Target, a DUF3024 domain-containing protein from Alcaligenaceae: MAFSELELARVHRTMASYIARRRPRPEIREQLDIGYSVEGQSVIIHEDRQLYDGSRLLEPIAKATWVKTQKVWKVFWMRADLRWHSYEPLAKTSTLDKVLAGLDADPYGCFWG

Starting binder, an antibody Fv: VH: EVQLQQSGAELVKPGASVKLSCTASGFTFTLYTMHWVKQRPEQGLEWIGRIDPGNGETKYDPKFQGKATITADTSSNSAYLQLSSLTSEDTAVYYCSRGDYGGFLDYWGQGTLVTVSA VL: DIQMTQSPSSLSASLGGKVTITCKASQDIDDFLAWYQHKPGKGPRLLIHYASELQPGIPSRFSGSGSGRDYSFSISNLEPEDIATYYCLQVVSPYTFGGGTKLEIK

Modelled complex:
Amino acid sequence: MAFSELELARVHRTMASYIARRRPRPEIREQLDIGYSVEGQSVIIHEDRQLYDGSRLLEPIAKATWVKTQKVWKVFWMRADLRWHSYEPLAKTSTLDKVLAGLDADPYGCFWG
Amino acid sequence: EVQLQQSGAELVKPGASVKLSCTASGFTFTLYTMHWVKQRPEQGLEWIGRIDPGNGETKYDPKFQGKATITADTSSNSAYLQLSSLTSEDTAVYYCSRGDYGGFLDYWGQGTLVTVSA
Amino acid sequence: DIQMTQSPSSLSASLGGKVTITCKASQDIDDFLAWYQHKPGKGPRLLIHYASELQPGIPSRFSGSGSGRDYSFSISNLEPEDIATYYCLQVVSPYTFGGGTKLEIK
């Protein structure tokens, strides 16, 4: 079930603010940047790297999925097996802001380590 | 630096179709939306629609359903606007624009004039 | 669809003066509103997003305010370069522009 247009706009506002805080300085962004995308009820945070041929590689780092019936965000991290795994410290989080605060803290090095 | 370079002016006959292009650089094309906006002489701005190049999804203003088709090619970082069954009402400047993460149209192309003349 | 009613359709003001333009949405748009400046021969320029947040490089004499359905945009200390048409845009899809306000300076 996708977000309503207003819900989606609010998700984008929250994520835009987060990316603005986390992005490296402009002079580094050609080599390494971060961004996000929305797919259905999921927000996916990407590292955005320049490859040797000048193309961009998007690597998913974190996914947060809104579960409307439970009114929680479920958080996942990308492990070395290239699969999404539940991130237990943020398994059920009420707001996207709290999810993002938890990703920033990253006490186990799962997202930014 | 973000740049949107639009294709050149078009002079076309009523009943024909035209396809306008907008080539993006300076940002990751699949992470932002691409929008098209119409500006007729002495008229205001009208939002035509958008495409998400990452997944191909489109959204249109109902006024442009059946008139406009928006596509994107991620290999060339280009968005396209096709206008069908052209009439004098389609004579306008057409802008492409990038929708930033908040959905706001922050960078604009230079505009493409389409003139529909018998 | 969300309709945007922009007032006035035209304005004439003196250099150094102040003007105010309003936009009213047909429903609550939760500050998902932008203000644009449009000059002939150029693409529109984003001045303000989220109703009140000034874009980088835009002079502080431009300002926006409002909430819900009712939004205002002001230019103080008018300069000759401010001659343009100004538009609001609501960005809760499908997007809708206001009708525009042509600003002339005497």
């Amino acid at each position: 079930m996708a977000f309503s247009e207003l819900e989606l706009a609010r998700v984008h506002r929250t994520m835009a603010s987060y990316i603005a805080r986390r992005r490296p300085r402009p002079e580094i962004r050609e080599q390494l940047d971060i961004g996000y995308s929305v797919e259905g009820q999921s927000v996916i945070i990407h590292e955005d790297r320049q490859l040797y041929d000048g193309s961009r590689l998007l690597e998913p780092i974190a996914k947060a999925t809104w579960v409307k019936t439970q009114k929680v965000w479920k958080v996942f991290w990308m492990r070395a097996d290239l699969r999404w795994h539940s991130y237990e410290p943020l398994a059920k989080t009420s707001t996207l802001d709290k999810v993002l605060a938890g990703l920033d803290a990253d006490p186990y090095g799962c997202f930014w380590g | 630096e973000v740049q949107l370079q639009q294709s050149g002016a078009e002079l076309v006959k009523p009943g024909a179709s035209v396809k306008l292009s907008c080539t993006a650089s300076g940002f990751t094309f699949t992470l932002y939306t691409m929008h098209w906006v119409k500006q007729r002489p002495e008229q205001g701005l009208e939002w035509i629609g958008r495409i998400d190049p990452g997944n191909g999804e489109t959204k249109y203003d109902p006024k442009f359903q059946g008139k406009a088709t928006i596509t994107a090619d991620t290999s060339s970082n280009s968005a396209y606007l096709q206008l069908s069954s052209l009439t004098s009402e389609d004579t306008a400047v057409y802008y492409c624009s990038r929708g930033d993460y908040g959905g706001f149209l922050d960078y604009w192309g230079q505009g493409t004039l389409v003139t529909v003349s018998a | 669809d969300i309709q945007m009613t922009q007032s006035p359709s035209s304005l004439s003001a003196s250099l150094g003066g102040k003007v105010t333009i309003t936009c009213k949405a047909s429903q609550d748009i939760d500050d998902f509103l932008a203000w644009y400046q449009h000059k002939p021969g150029k693409g529109p320029r984003l001045l303000i997003h989220y109703a009140s947040e000034l874009q980088p490089g835009i002079p502080s004499r431009f300002s926006g305010s409002g909430s819900g359905r009712d939004y205002s945009f002001s230019i103080s200390n008018l300069e000759p370069e401010d001659i343009a048409t100004y538009y609001c845009l609501q960005v809760v899809s499908p997007y809708t522009f206001g009708g525009g306000t042509k600003l002339e300076i005497k």

The site spans a helical stretch of the target from Glu5 to Ile19, the loop residue Arg23, and strands carrying Gly35 to Glu39, His46, Asp48 and Leu58. Binder residues are marked HC (heavy chain) or LC (light chain) and numbered sequentially along each chain; unmarked residues are the target's. All structures and effects on binding here are computational predictions, not measurements.

## Step 1

Q: Is the HC L31N + HC G102N + LC F32L variant predicted to lose affinity?

A: Yes, a great deal, and the model cannot place it reliably. In the starting design, HC Leu31 rests on Leu58, HC Gly102 grazes His12 and Ala16, and LC Phe32 covers Leu6, Ala9, Arg10 and Arg13. Lost hydrophobic contact or crowding at the glycine could each be responsible.

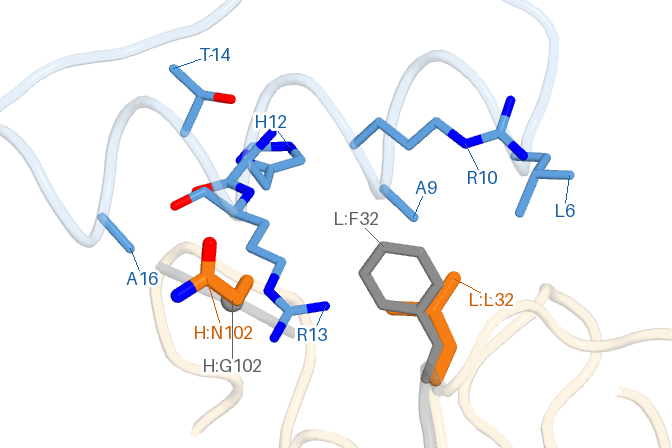
LC F32L and HC G102N, overlaid on the earlier pose near Leu6, Arg10, His12 and Ala16, with old side chains gray, new ones orange and target residues blue. In every panel, a dashed line is a polar contact in that particular model; only those that persist from model to model count as bonds in the text.

## Step 2

Q: Would you keep the HC T28M + LC F32W variant or drop it?

A: Drop it; predicted binding suffers badly, with no dependable pose. HC Thr28, in CDR-H1, hydrogen-bonds to Asp48 and touches Leu58. Methionine lacks its hydroxyl, while tryptophan may be too bulky for the place LC Phe32 occupies against the helix.

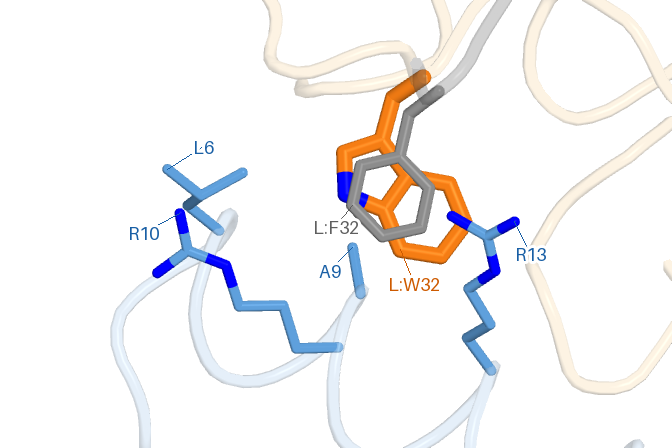
LC F32W, overlaid on the earlier pose beside Leu6, Ala9, Arg10 and Arg13.

## Step 3

Q: Does LC V92H + LC S93K strengthen the binder's modelled hold?

A: No, it gets much weaker, and the binding mode becomes uncertain. In CDR-L3, LC Val92 sits against Glu5 and Leu6, and LC Ser93 against Glu5. Lysine might seem a natural partner for the glutamate, but the two larger, polar side chains may not fit here.

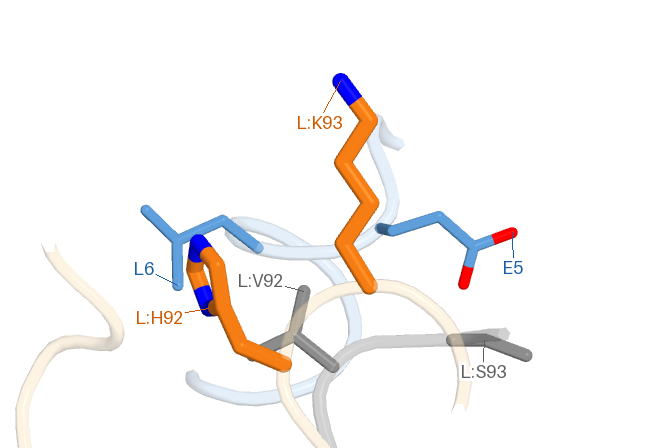
LC V92H and LC S93K, overlaid on the earlier pose beside Glu5 and Leu6.

## Step 4

Q: How would HC T28M + LC S93V change the predicted interaction?

A: It would weaken it. HC Met28 leaves Asp48 and Leu58 to lie against Arg56, while LC Val93 touches Glu5 as serine did. HC Tyr101 also loses its backbone hydrogen bond to His12. The contact changes point toward the methionine, though the pairing leaves that unproven.

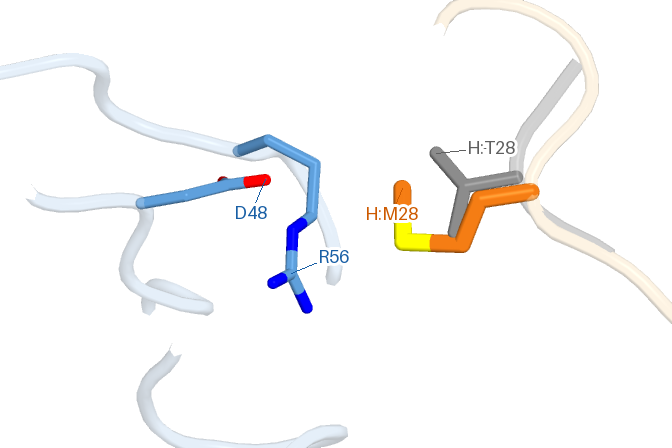
HC T28M near Asp48 and Arg56, with the old binder overlaid on the new pose.

## Step 5

Q: Would HC G99R be expected to compromise the hold on the target?

A: Unlikely; the modelled hold tightens, and this becomes the working design. HC Gly99, in CDR-H3, has no lasting contact with the target. Arginine reaches His12, lying against it and forming a hydrogen bond. That apparently outweighs the loss of the backbone bond from HC Tyr101 to the same histidine.

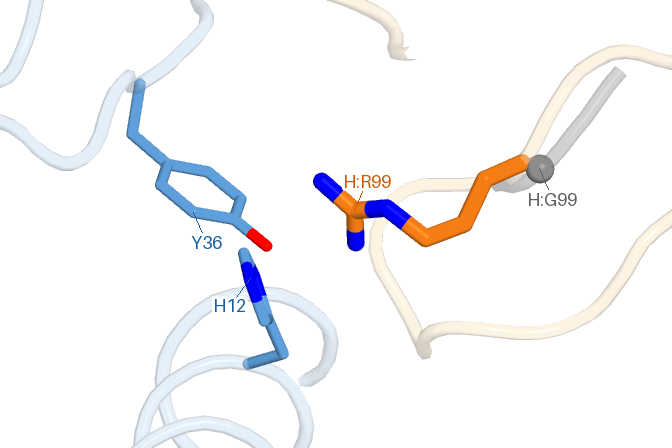
HC G99R with His12 and Tyr36.

## Step 6

Q: Does the HC R99Y + LC D30S + LC F32I variant lose predicted affinity?

A: Yes, heavily, and no credible complex emerges. The edits remove the arginine that engages His12, the CDR-L1 carboxylate that forms a salt bridge with Arg10, and the aromatic ring lying on the helix. Their separate costs cannot be told apart.

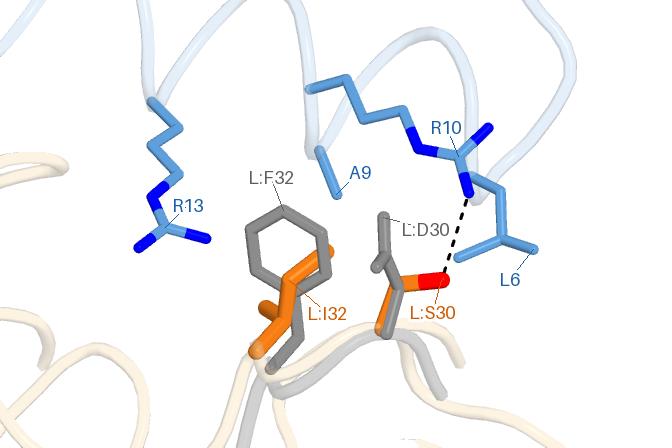
LC F32I and LC D30S with Leu6, Ala9, Arg10 and Arg13.

## Step 7

Q: Is the HC R99K + LC D30N variant one to keep or to drop?

A: Drop it; computed binding falls sharply and the pose is unresolved. Both edits look conservative. However, lysine lacks the flat guanidinium group that may suit His12, and asparagine keeps aspartate's shape without the charge needed for a salt bridge to Arg10.

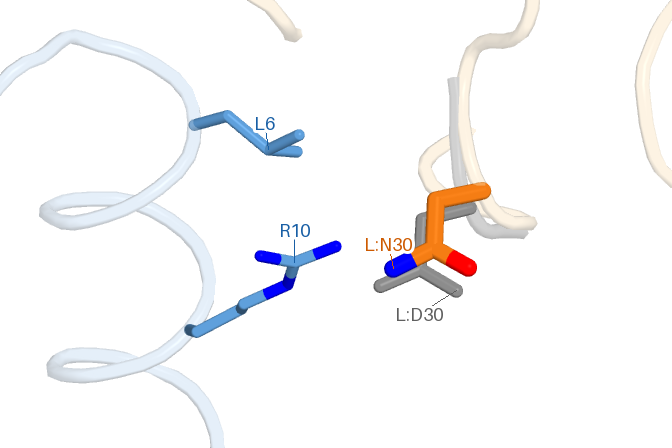
LC D30N, overlaid on the earlier pose beside Leu6 and Arg10.

## Step 8

Q: Does HC R99G + HC Y101D + LC F32I strengthen predicted binding?

A: No, it becomes far weaker, without a trustworthy pose. HC Tyr101 lies against Ala16, Ile19, Gly35 and Tyr36, its backbone hydrogen-bonded to Tyr36. Its ring disappears together with the HC Arg99 side chain at His12 and the LC Phe32 ring, so no single edit can be blamed.

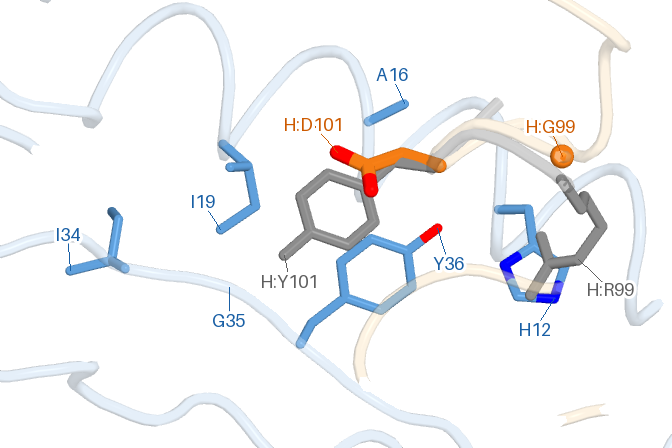
HC Y101D and HC R99G with His12, Ala16, Ile19, Gly35 and Tyr36.

## Step 9

Q: How would HC L31W + HC R99L change the modelled interaction?

A: It would weaken it greatly, leaving the binder's placement in doubt. In the working design, HC Leu31 nestles against His46 and Leu58, where tryptophan may be too large. Leucine at HC 99 cannot supply arginine's hydrogen bond to His12.

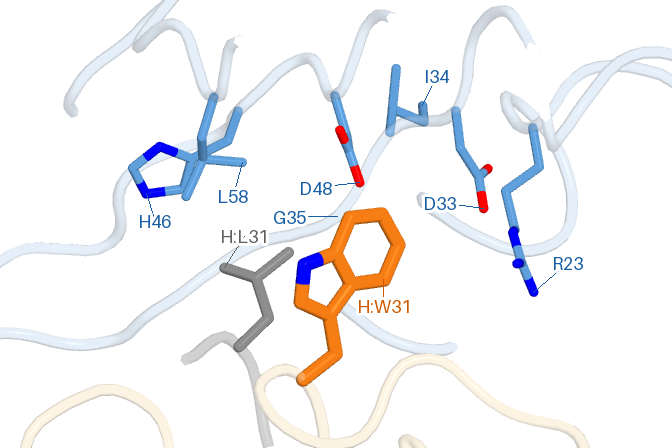
HC L31W among Asp33, Gly35, His46, Asp48 and Leu58.

## Step 10

Q: Would HC L31N + LC F32V likely compromise the predicted hold?

A: Yes, severely, and the model settles on no clear arrangement. Asparagine puts a polar amide where HC Leu31 meets His46 and Leu58. Valine is probably too short to span Leu6 to Arg13 as LC Phe32 does.

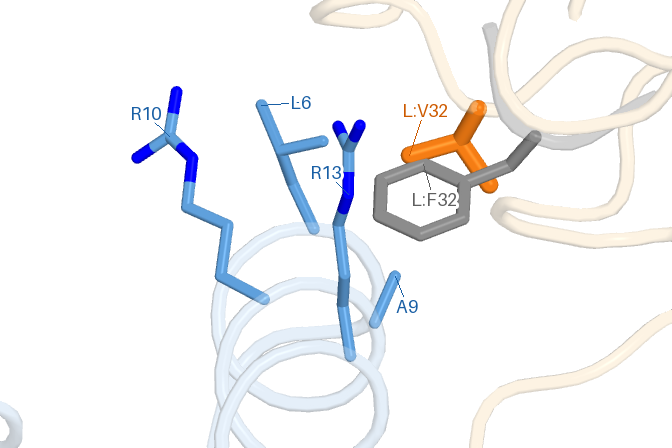
LC F32V with Leu6, Ala9, Arg10 and Arg13.

## Step 11

Q: Is the LC F32W + LC V92L variant expected to lose affinity?

A: Yes, by a wide margin, with no reliable pose. Both edits preserve hydrophobic character but add bulk, and both original residues touch Leu6. Crowding against this part of the helix is a plausible cause.

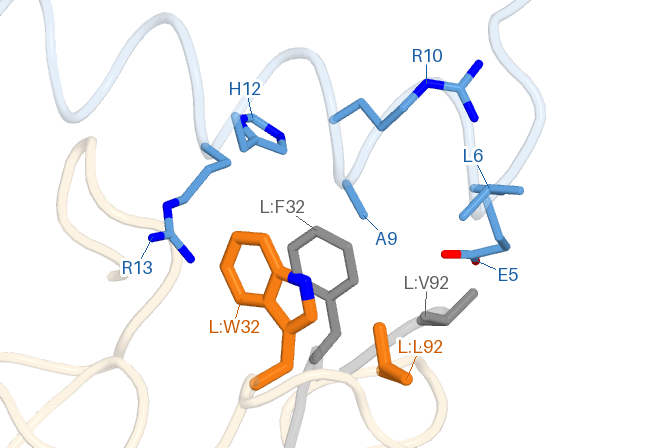
LC F32W and LC V92L with Glu5, Leu6, Ala9, Arg10 and Arg13.

## Step 12

Q: Would you keep the LC V92A variant or drop it?

A: Drop it; predicted binding suffers. Alanine gives up valine's packing against Glu5 and Leu6, although its backbone now hydrogen-bonds to that of Leu6. Glu5 also switches its salt bridge from HC Lys59 to HC Arg50. This lone edit suggests that valine's two methyl groups fill useful space.

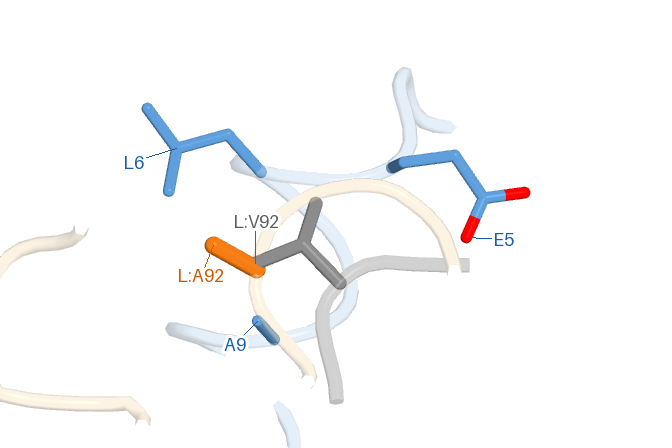
LC V92A with Glu5, Leu6 and Ala9.

## Step 13

Q: Does LC D30E + LC S93V strengthen the binder's computed hold?

A: Yes, it does, and both edits join the working design. The longer LC Glu30 keeps the salt bridge to Arg10 and also reaches Leu6. LC Val93 sits against Glu5, which serine now only brushes. Either could account for the gain. LC S93V also appeared in step 4, a reminder that an edit in a losing pair need not be harmful.

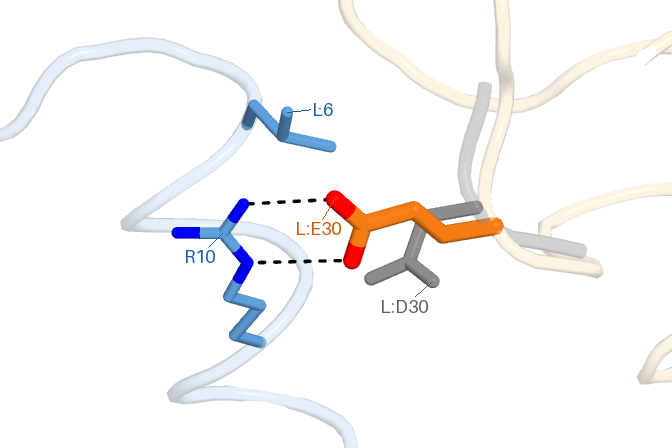
LC D30E with Leu6 and Arg10.

## Step 14

Q: How would HC T30R + HC Y101F + HC G103P change the predicted interaction?

A: It would strengthen it, and all three edits carry forward. HC Thr30 only skims Leu58, whereas arginine lies against Leu58 and Arg56, forms a salt bridge with Asp48 and hydrogen-bonds to the Arg56 backbone. HC Phe101 retains tyrosine's contacts and adds Arg23. HC Pro103 meets His12 where glycine had no stable contact, and may stiffen CDR-H3.

Meanwhile, HC Thr28 moves its hydrogen bond from Asp48 to Asp33, and both it and HC Leu31 leave Leu58 for Asp33. The gain belongs to the combination.

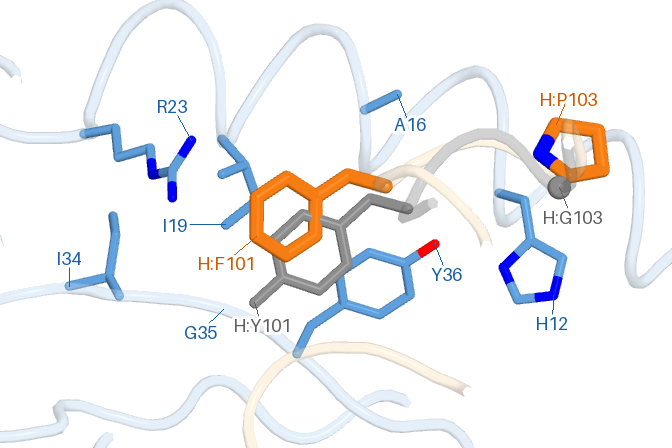
HC Y101F and HC G103P with His12, Ala16, Ile19, Arg23 and Tyr36.

## Step 15

Q: Would HC F101D + LC V93I be expected to compromise the hold?

A: Unlikely; the predicted hold tightens, and this is the new working design. HC Asp101 loses the ring's contacts with Arg23, Gly35 and Tyr36 but still touches Ala16 and Ile19 and keeps the backbone bond to Tyr36. LC Ile93 stays against Glu5. HC Thr28 returns from Asp33 to Asp48, and HC Leu31 to His46 and Leu58.

These contacts do not clearly explain the gain. They do suggest that the ring is dispensable here, and that aspartate need not have caused the loss in step 8.

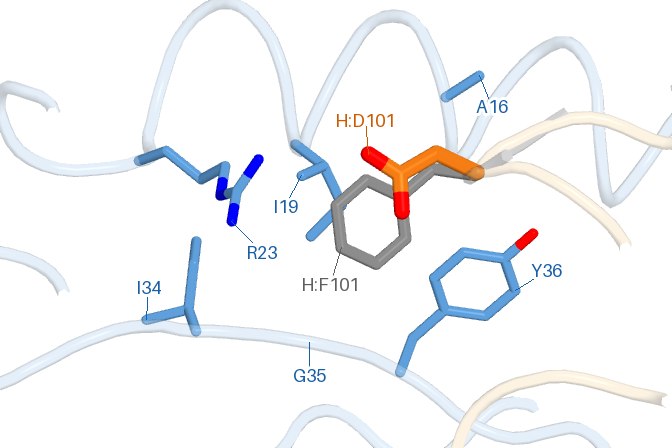
HC F101D with Ala16, Ile19, Arg23, Gly35 and Tyr36.

## Step 16

Q: Does the HC P103Q + LC E30V + LC F32M variant lose modelled affinity?

A: Yes, a large amount, and the binder shifts. HC Gln103 still touches His12. LC Val30 rests on Arg10 and Arg13 without glutamate's salt bridge or its Leu6 contact, and LC Met32 retains only Ala9 from the ring's footprint.

HC Thr28 loses its bond to Asp48, HC Arg30 leaves Leu58 and HC Leu31 leaves Gly35. A new salt bridge from LC Asp31 to Arg13 and contact between LC Tyr50 and Ala16 apparently cannot compensate.

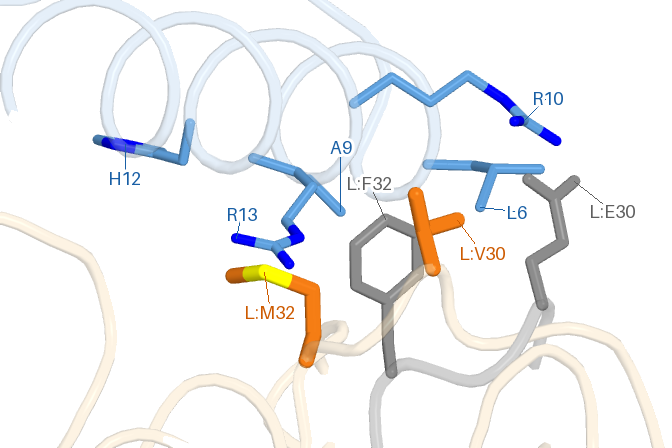
LC F32M and LC E30V with Leu6, Ala9, Arg10 and Arg13.

## Step 17

Q: Should the HC R99W + LC V92K variant be kept or dropped?

A: Drop it; expected binding declines steeply, and no convincing pose remains. HC Arg99 now lies against His12 and hydrogen-bonds to Tyr36, a reach that rigid tryptophan may not reproduce. Lysine brings a long, charged chain to where LC Val92 meets Glu5 and Leu6.

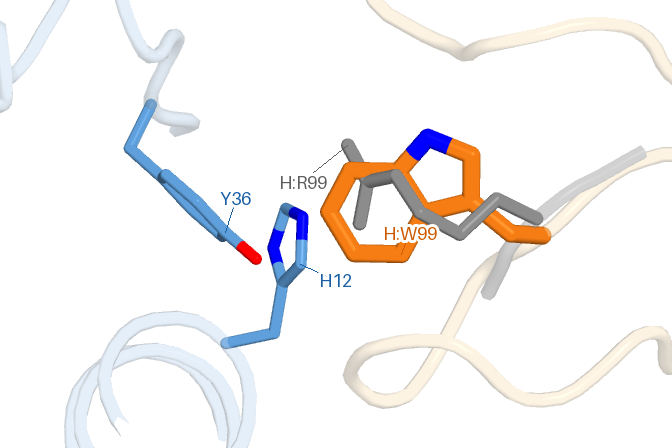
HC R99W, overlaid on the earlier pose beside His12 and Tyr36.

## Step 18

Q: Does HC T28V strengthen predicted binding?

A: No, it stays roughly where it was, and the working design keeps threonine. Valine has a similar shape and still touches Leu58, but gives up the contact and hydrogen bond with Asp48. That bond therefore seems to contribute little, and its loss alone is unlikely to explain the methionine variants.

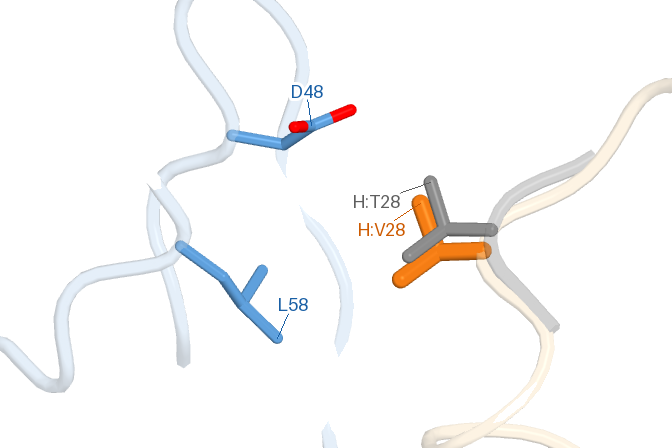
HC T28V with Asp48 and Leu58.

## What this target wants

The best design comes from step 15 and is predicted to bind far better than the start. It carries HC T30R + HC G99R + HC Y101D + HC G103P + LC D30E + LC S93I.

Final binder: VH: EVQLQQSGAELVKPGASVKLSCTASGFTFRLYTMHWVKQRPEQGLEWIGRIDPGNGETKYDPKFQGKATITADTSSNSAYLQLSSLTSEDTAVYYCSRRDDGPFLDYWGQGTLVTVSA VL: DIQMTQSPSSLSASLGGKVTITCKASQDIEDFLAWYQHKPGKGPRLLIHYASELQPGIPSRFSGSGSGRDYSFSISNLEPEDIATYYCLQVVIPYTFGGGTKLEIK

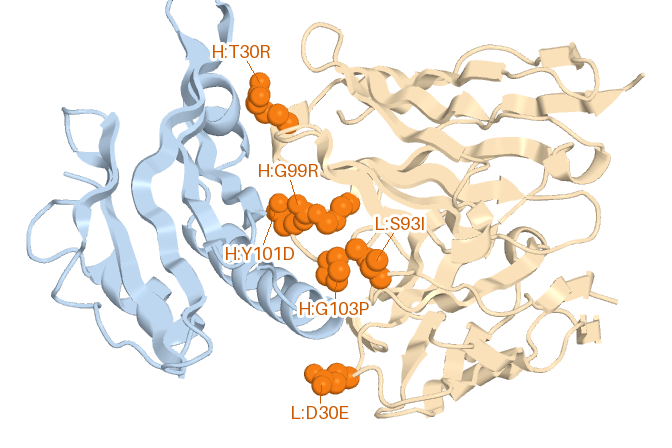
The whole final complex, with the target pale blue, the binder pale orange and side chains that differ from the start as orange spheres.

On the helix, the predictions favor phenylalanine at LC 32 across Leu6, Ala9, Arg10 and Arg13, and an acid at LC 30 facing Arg10. They favor valine at LC 92 and accommodate branched hydrophobic residues at LC 93, beside Glu5, which pairs with HC Lys59. At His12 they favor arginine at HC 99, the only gain traced to a single edit, with proline at HC 103 arriving in a successful combination.

Toward the strands, HC 101 keeps its backbone bond to Tyr36 with either an aromatic residue or aspartate. The favored cover for Leu58 is leucine at HC 31, arginine at HC 30 and a small branched residue at HC 28.

The predictions argue against shrinking LC Val92 to alanine. They also disfavor enlarging it, replacing LC Phe32, HC Arg99 or HC Leu31, neutralizing LC 30, and placing methionine at HC 28, although those warnings all rest on edits made in combination.